How does a small protein grip a long helical surface where oily side chains lie among acids and bases? It must cover the hydrocarbon without stranding the charges. That is the problem posed by our target, a DUF3782 domain-containing protein from the TACK group of archaea.

The target: MTTKKEFLRLLEEDNEFRLAVAGFLGYGEILKRLEKHDRKFVMILKRLREHDKKFTEVLTRLEEHDRKFTEVLTRLEEHDKKFAEILNEIKQLREDFKRLSTRVEVTIGSMGRRWGEDLERMVLEIFKEALEKRGIEPRES

The starting binder, 67 residues in two helices: SDEERLARIEALLRRLRRLRARLMRYADQVEEAGRRDPRRQARIFALMDATVEEIKEVVRQILRAAF

Here is the predicted structure of the unmutated complex.
Amino acid sequence: MTTKKEFLRLLEEDNEFRLAVAGFLGYGEILKRLEKHDRKFVMILKRLREHDKKFTEVLTRLEEHDRKFTEVLTRLEEHDKKFAEILNEIKQLREDFKRLSTRVEVTIGSMGRRWGEDLERMVLEIFKEALEKRGIEPRES
Amino acid sequence: SDEERLARIEALLRRLRRLRARLMRYADQVEEAGRRDPRRQARIFALMDATVEEIKEVVRQILRAAF
Repeated sequence: MTTKKEFLRLLEEDNEFRLAVAGFLGYGEILKRLEKHDRKFVMILKRLREHDKKFTEVLTRLEEHDRKFTEVLTRLEEHDKKFAEILNEIKQLREDFKRLSTRVEVTIGSMGRRWGEDLERMVLEIFKEALEKRGIEPRES
Repeated sequence: SDEERLARIEALLRRLRRLRARLMRYADQVEEAGRRDPRRQARIFALMDATVEEIKEVVRQILRAAF
């Protein structure tokens, strides 16, 4: 047996070696506390990065929702414009029949009144049918 | 689809405008003919009635496509 291996074993059982180990345990304890504290920092940083990633995902989804909402508003505006065109053309047709109803030629006048009445009845009937299909009461008064 | 439905409504609106103009032209023709040509007057009245029936059908189609 060489002096190195026997020396090492004696140092492990000797009081001076235990004092040296206690000294290293003192530094070891400080290093363990520093390492534990560093592990807590690493965990905190990891959680902050996870939070930041989730926050970025939320912002991305809000942007997508906002874009889709804008698309819906644009389509609603297009539909509103088309409905306004339809109502305007029906209004113009009413005015045509009214103008015909007031013309000096008596037969045209009576025909224009009849056609105006027919138009009003037909428009009301179709609106009632459309409301009933949607489960809406057609008249309120 | 919505695009096809809106395109159909637009085509029907154009047809409605043409039929309205045709009706007014017949009204002018009846007044120009006067009572001196009762056969022509009667034919034009029949054309006006047929035109209004066509107008009513176009309006019906517009409203049903819209709602």

All structures and binding effects here are inferred by computation, not observed. Every edit is made in the binder, on the running best.

## Trial 1

Do glutamate 31 to leucine and aspartate 49 to tyrosine tend to improve binding or spoil it? They are predicted to spoil it badly.

No reliable complex emerges. Glu31, in the first helix, had paired with target Arg103, and Asp49, in the second, with target Arg114. Losing both salt bridges is a plausible cause.

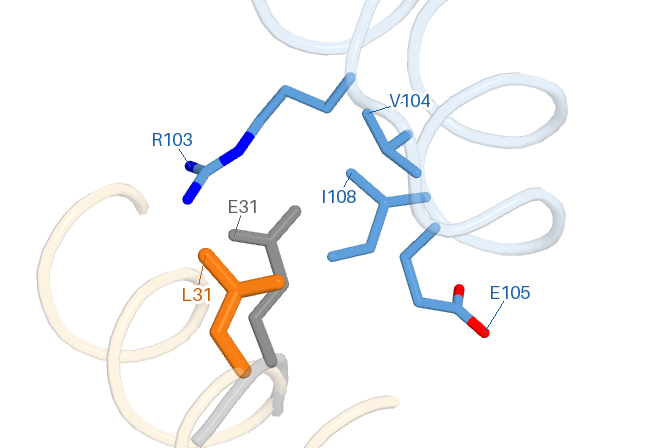
Glutamate 31 to leucine, overlaid on the earlier pose near target Arg103 and Ile108, with old side chain gray, new orange and target blue. Dashes in these pictures mark polar contacts in a single prediction; only those that persist from model to model count as bonds in the text.

## Trial 2

Would arginine 17 to histidine with aspartate 49 to tryptophan make a better binder? Probably not; the prediction is far worse.

Again the binder's placement is uncertain. Histidine is shorter than the arginine that bridged to target Glu89, and mostly neutral, while tryptophan offers target Arg114 bulk instead of charge. Either could be responsible.

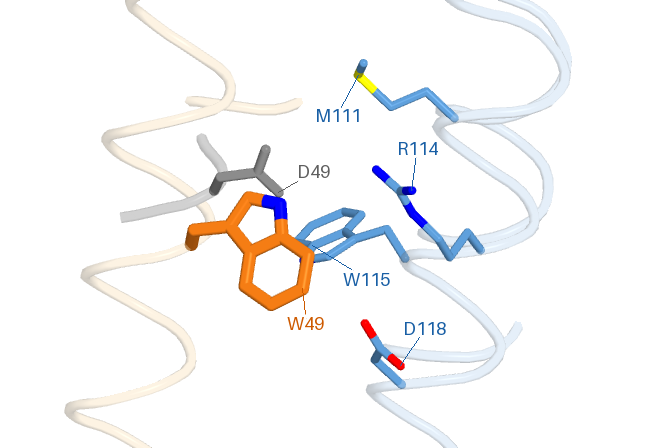
Aspartate 49 to tryptophan, with target Arg114 and Trp115.

## Trial 3

Glutamine 41 to arginine, lysine 56 to phenylalanine: better, worse or a tie? Better, by prediction, and both are carried forward.

Gln41 only grazed target Glu105; arginine forms a salt bridge with it. Phe56 gives up lysine's bridge to target Asp118 but nestles against that residue, Phe97, Leu119 and Met122. A ring seems suited to this largely oily patch, though the two edits share the credit.

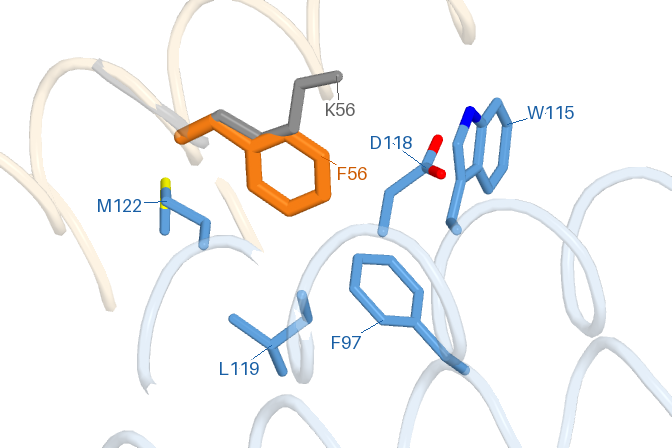
Lysine 56 to phenylalanine, among target Phe97, Asp118, Leu119 and Met122.

## Trial 4

Do we keep or toss arginine 17 to glutamine with glutamate 31 to leucine? Toss; predicted binding worsens.

Gln17 still hydrogen-bonds to target Glu89, but without a charge, and Leu31 merely brushes target Arg103. Two salt bridges are gone, which probably explains the decline.

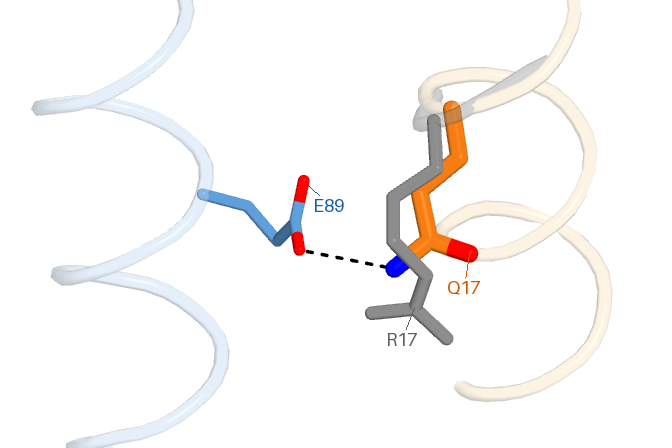
Arginine 17 to glutamine, beside target Glu89.

## Trial 5

Does methionine 48 to isoleucine, with aspartate 49 to glycine, help or harm? It is expected to harm binding.

Ile48 rests on target Trp115 as methionine did, but Gly49 cannot reach target Arg114, and binder Leu23 slips off Trp115. Glycine also tends to loosen helices, a possible further cost.

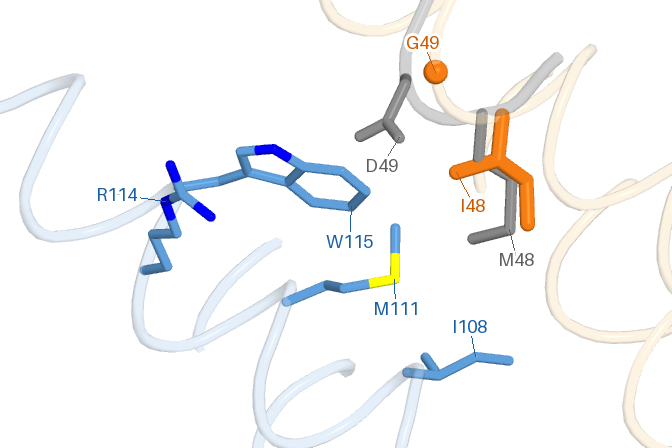
Methionine 48 to isoleucine and aspartate 49 to glycine, near target Arg114 and Trp115.

## Trial 6

Would arginine 20 to alanine and methionine 24 to glutamine be an improvement? Probably not; the model looks much worse.

No dependable pose is found. Arg20 had bridged two target acids, Glu89 and Asp96, while lying along Gln92 and Leu93; alanine can do little of that. Met24's contact with target Leu100 is also at stake, so the blame is unresolved.

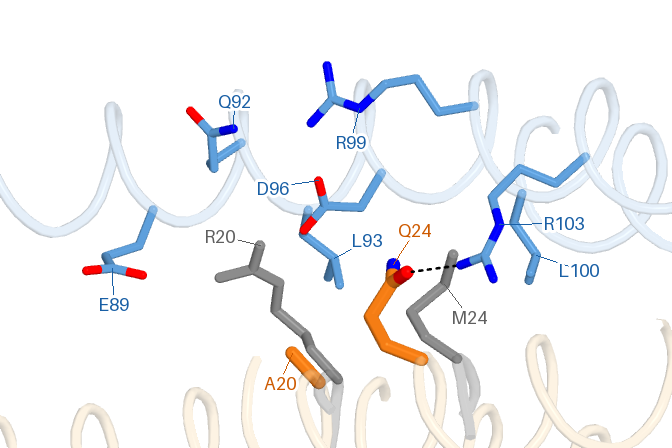
Arginine 20 to alanine and methionine 24 to glutamine, with target Glu89, Asp96 and Leu100.

## Trial 7

How would you tag aspartate 2 to histidine with isoleucine 55 to tryptophan? Far worse, says the prediction.

The complex loses its defined arrangement. Asp2, at the binder's tip, had hydrogen-bonded to target His79, and Ile55 sat against target Leu93 in the middle of the interface. Tryptophan may be too large there, but it is not tested alone.

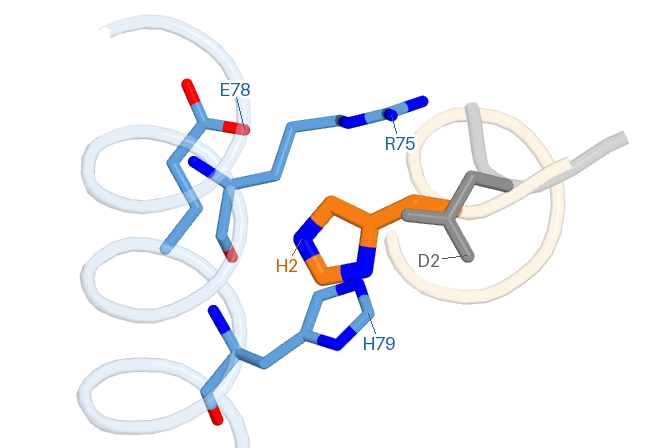
Aspartate 2 to histidine, overlaid on the earlier pose near target Arg75 and His79.

## Trial 8

Keep or toss valine 52 to methionine? Either; modelled binding is about the same, and valine stays.

Both side chains touch target Phe97 and Trp115. Nearby, binder Ala27 gains target Ile108 while binder Leu23 loses Phe97. This aromatic patch apparently accepts either oily partner.

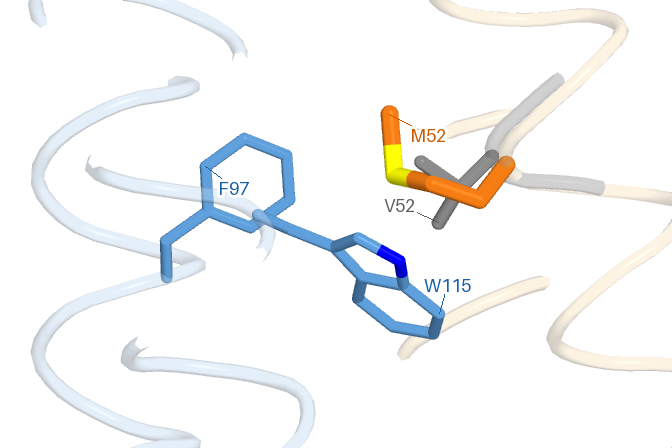
Valine 52 to methionine, against target Phe97 and Trp115.

## Trial 9

Do leucine 23 to methionine and phenylalanine 56 to alanine strengthen binding or weaken it? They weaken it greatly, by prediction.

The model cannot settle on a pose. Leu23 had touched target Phe97, Leu100 and Trp115, and Phe56 spanned Phe97 to Met122. Methionine stays oily, so the space left by alanine is the likelier culprit, though unproven.

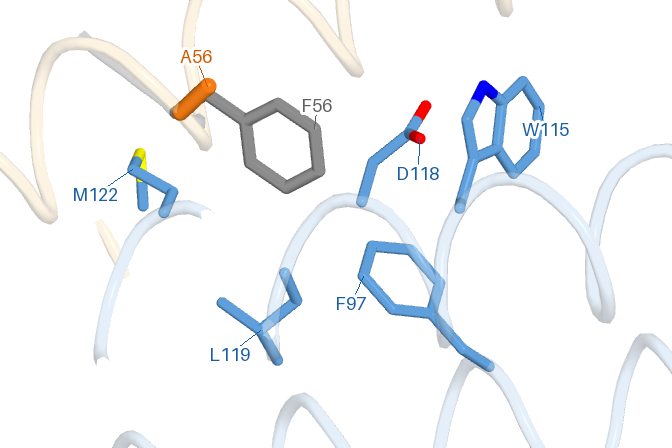
Phenylalanine 56 to alanine, overlaid on the earlier pose among target Phe97, Leu119 and Met122.

## Trial 10

Would leucine 6 to asparagine with phenylalanine 45 to serine improve the binder? Probably not; it computes as worse.

Leu6 lay against target His79 and Lys82, and Phe45 covered target Thr107 and Met111. Their polar replacements hardly make contact, suggesting that hydrophobic cover matters at one or both ends of the interface.

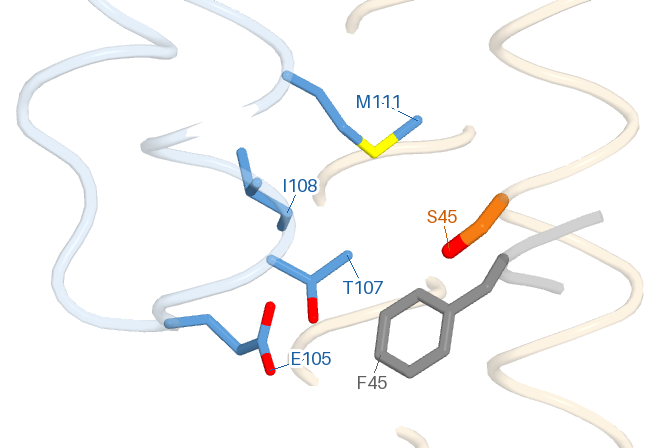
Phenylalanine 45 to serine, near target Thr107 and Met111.

## Trial 11

Better, worse or tied: arginine 5 to histidine with isoleucine 62 to leucine? Predicted better, and both join the running best.

Position 5 skims target His79 before and after, and position 62 stays on target Ile86. Binder Val59 newly reaches target Ile90. Leucine may seat the helix more snugly, but these contacts explain little.

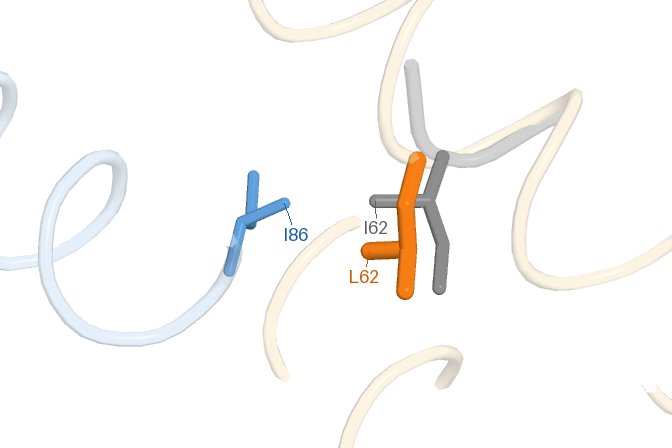
Isoleucine 62 to leucine, against target Ile86.

## Trial 12

Is leucine 63 to phenylalanine one to keep? It could go either way; predicted binding is essentially unchanged, so leucine remains.

The ring retains target Ile90 and Ile126, loses Val123, and adds Phe83, Ile86, Leu87 and Phe127. Meanwhile binder Phe56 and Arg60 each lose a contact. Touching more residues need not mean a better fit.

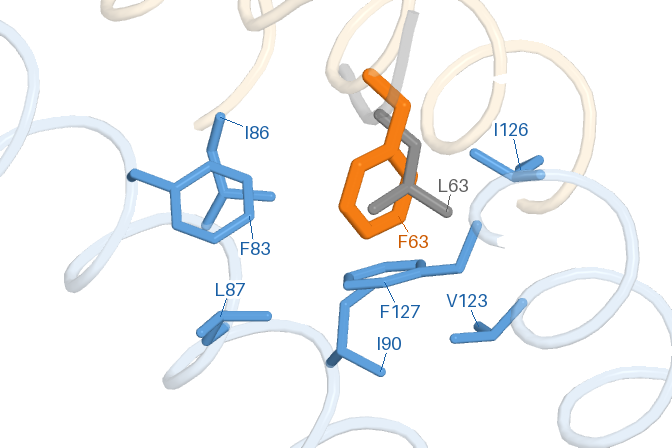
Leucine 63 to phenylalanine, among target Phe83, Ile86, Ile90 and Phe127.

## Trial 13

Does methionine 24 to proline tend to improve binding or spoil it? It is predicted to improve it, and is carried forward.

Proline usually disrupts helices, and here it abandons target Asp96 and Leu100, only grazing Arg103. Binder Leu23 also leaves target Phe97 and Trp115. But binder Ala27 now settles against target Arg103 and Ile108, so proline may reshape the first helix to suit that end of the site.

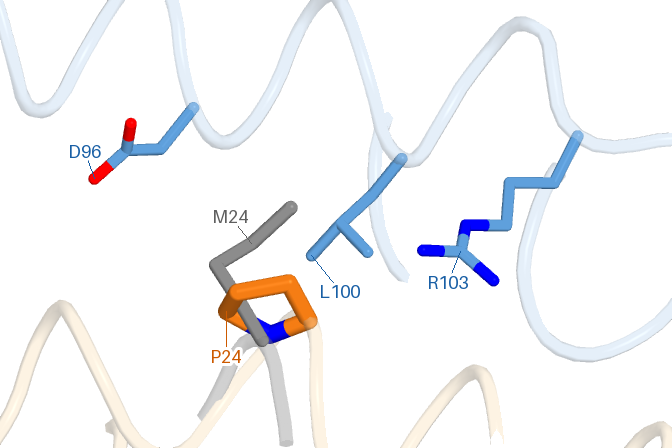
Methionine 24 to proline, near target Asp96, Leu100 and Arg103.

## Trial 14

Would arginine 20 to tyrosine and aspartate 28 to glutamine do better? Probably not; they look far worse in the model.

Tyr20 hydrogen-bonds to target Glu89 and leans on Leu93 and Asp96, but neither salt bridge survives. Gln28 loses the bridge to target Arg103. Neutral polar groups appear to be poor substitutes for these charges.

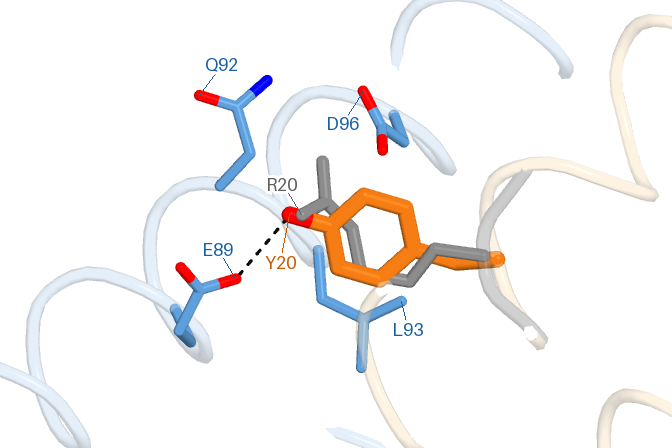
Arginine 20 to tyrosine, with target Glu89, Leu93 and Asp96.

## Trial 15

What tag does aspartate 49 to glutamate earn? A predicted tie, so aspartate stays.

Glutamate preserves the bridge to target Arg114 and adds contact with Met111 and Trp115. Tyrosine, tryptophan and glycine here all came in losing pairs, which suggests that the charge matters more than its exact reach.

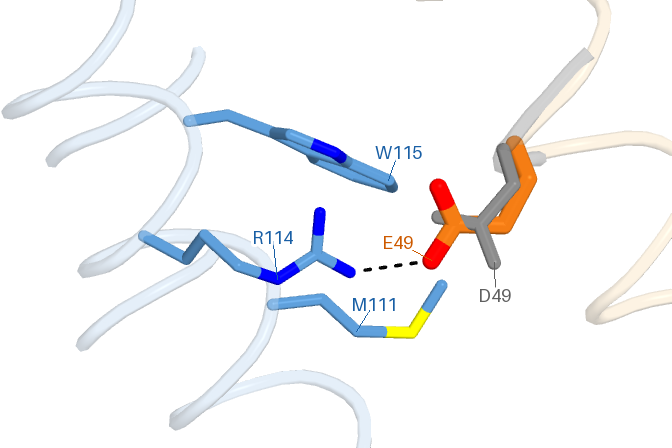
Aspartate 49 to glutamate, with target Met111, Arg114 and Trp115.

## Trial 16

Aspartate 28 to glutamate, valine 59 to isoleucine: keep or toss? Toss; computed binding falls.

Ile59 meets target Ile90 and Met122, just as valine did. Glu28, however, loses the bridge to target Arg103, and binder Ala27 also parts from that arginine. Here length may matter as well as charge, although crowding by isoleucine remains possible.

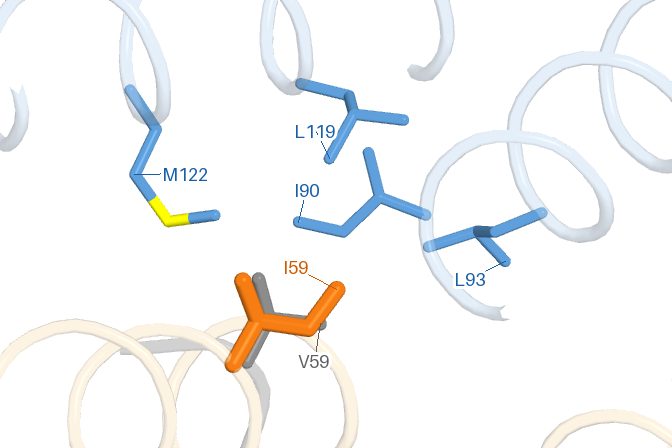
Valine 59 to isoleucine, near target Ile90 and Met122.

## Trial 17

Do proline 24 to leucine and glutamate 31 to leucine help or hurt? They are expected to hurt severely.

Leu24 touches target Asp96, and binder Leu23 regains target Phe97 and Trp115, while binder Ala27 loses Arg103 and Ile108. This largely reverses the shift seen with proline. Leu31 also forfeits the Arg103 salt bridge, so both edits may contribute.

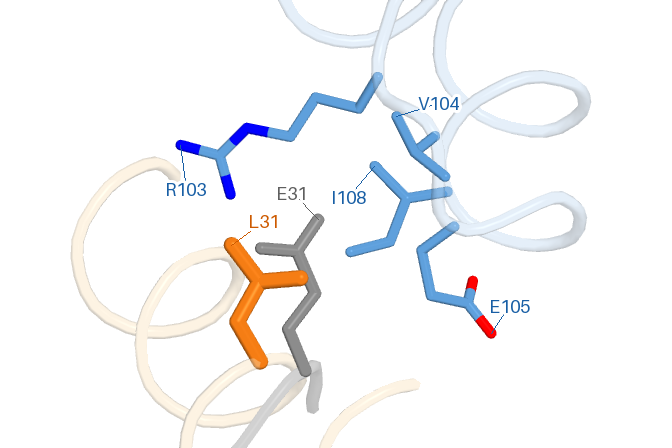
Glutamate 31 to leucine, near target Arg103 and Glu105.

## Trial 18

Would isoleucine 55 to valine with leucine 62 to phenylalanine improve matters? Probably not; the prediction is worse.

Position 55 still meets target Leu93, and position 62 target Ile86. The contacts offer no explanation; perhaps valine underfills its space or the ring fits awkwardly.

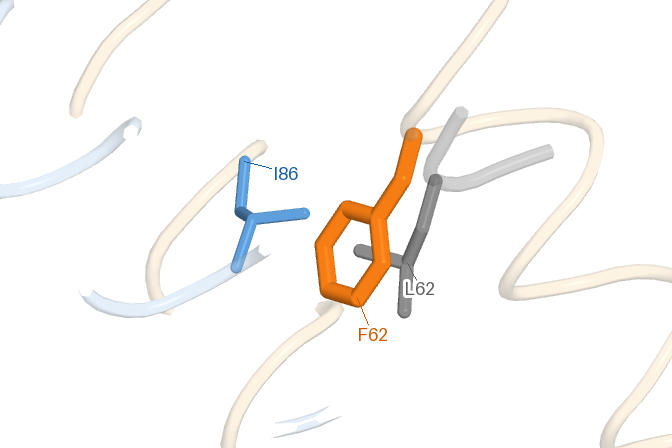
Leucine 62 to phenylalanine, against target Ile86.

## Trial 19

Is leucine 13 to alanine better, worse or a tie? A tie in the model, and leucine stays.

Alanine keeps target Glu89 but lets go of Glu85 and Ile86. Bulk seems dispensable here, perhaps because binder Ile9 and Leu62 also cover Ile86.

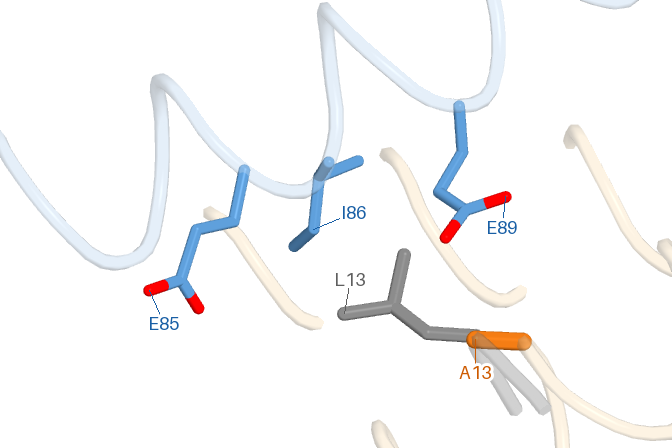
Leucine 13 to alanine, near target Glu85, Ile86 and Glu89.

## What this target wants

The overall best comes from trial 13, with a confidently modelled interface and far better predicted binding than the start. It carries His5, Pro24, Arg41, Phe56 and Leu62.

Its sequence: SDEEHLARIEALLRRLRRLRARLPRYADQVEEAGRRDPRRRARIFALMDATVEEIFEVVRQLLRAAF

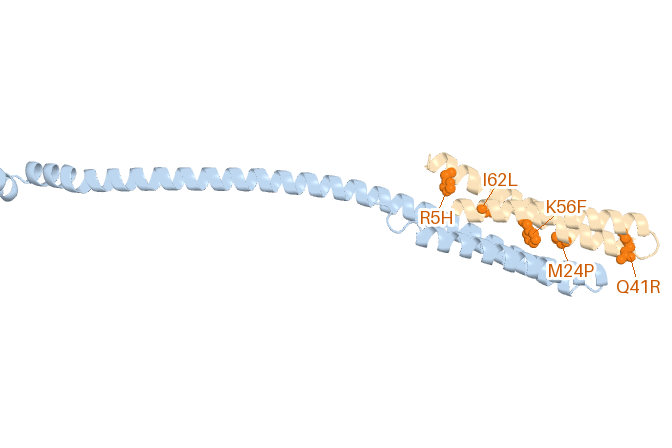
The final complex, target pale blue and binder pale orange, with changed side chains as orange spheres.

The predictions favor an oily stripe along the binder's second helix: Phe45 over target Met111, valine or methionine at 52 against Phe97 and Trp115, Phe56 beside Leu119 and Met122, and Ile55, Val59, Leu62 and Leu63 along the face bearing Ile86, Ile90 and Leu93.

Around it they favor matched charges: binder Arg17 and Arg20 for target Glu89 and Asp96, Arg41 for Glu105, Asp28 and Glu31 for Arg103, and either acid at 49 for Arg114. Proline is favored at binder position 24, a gain isolated by a single edit.

They argue against neutralizing those charges, shrinking Phe45 or Phe56, or making Leu6 polar, though this evidence comes from paired edits. Extra bulk at 52 or 63 brings no predicted benefit.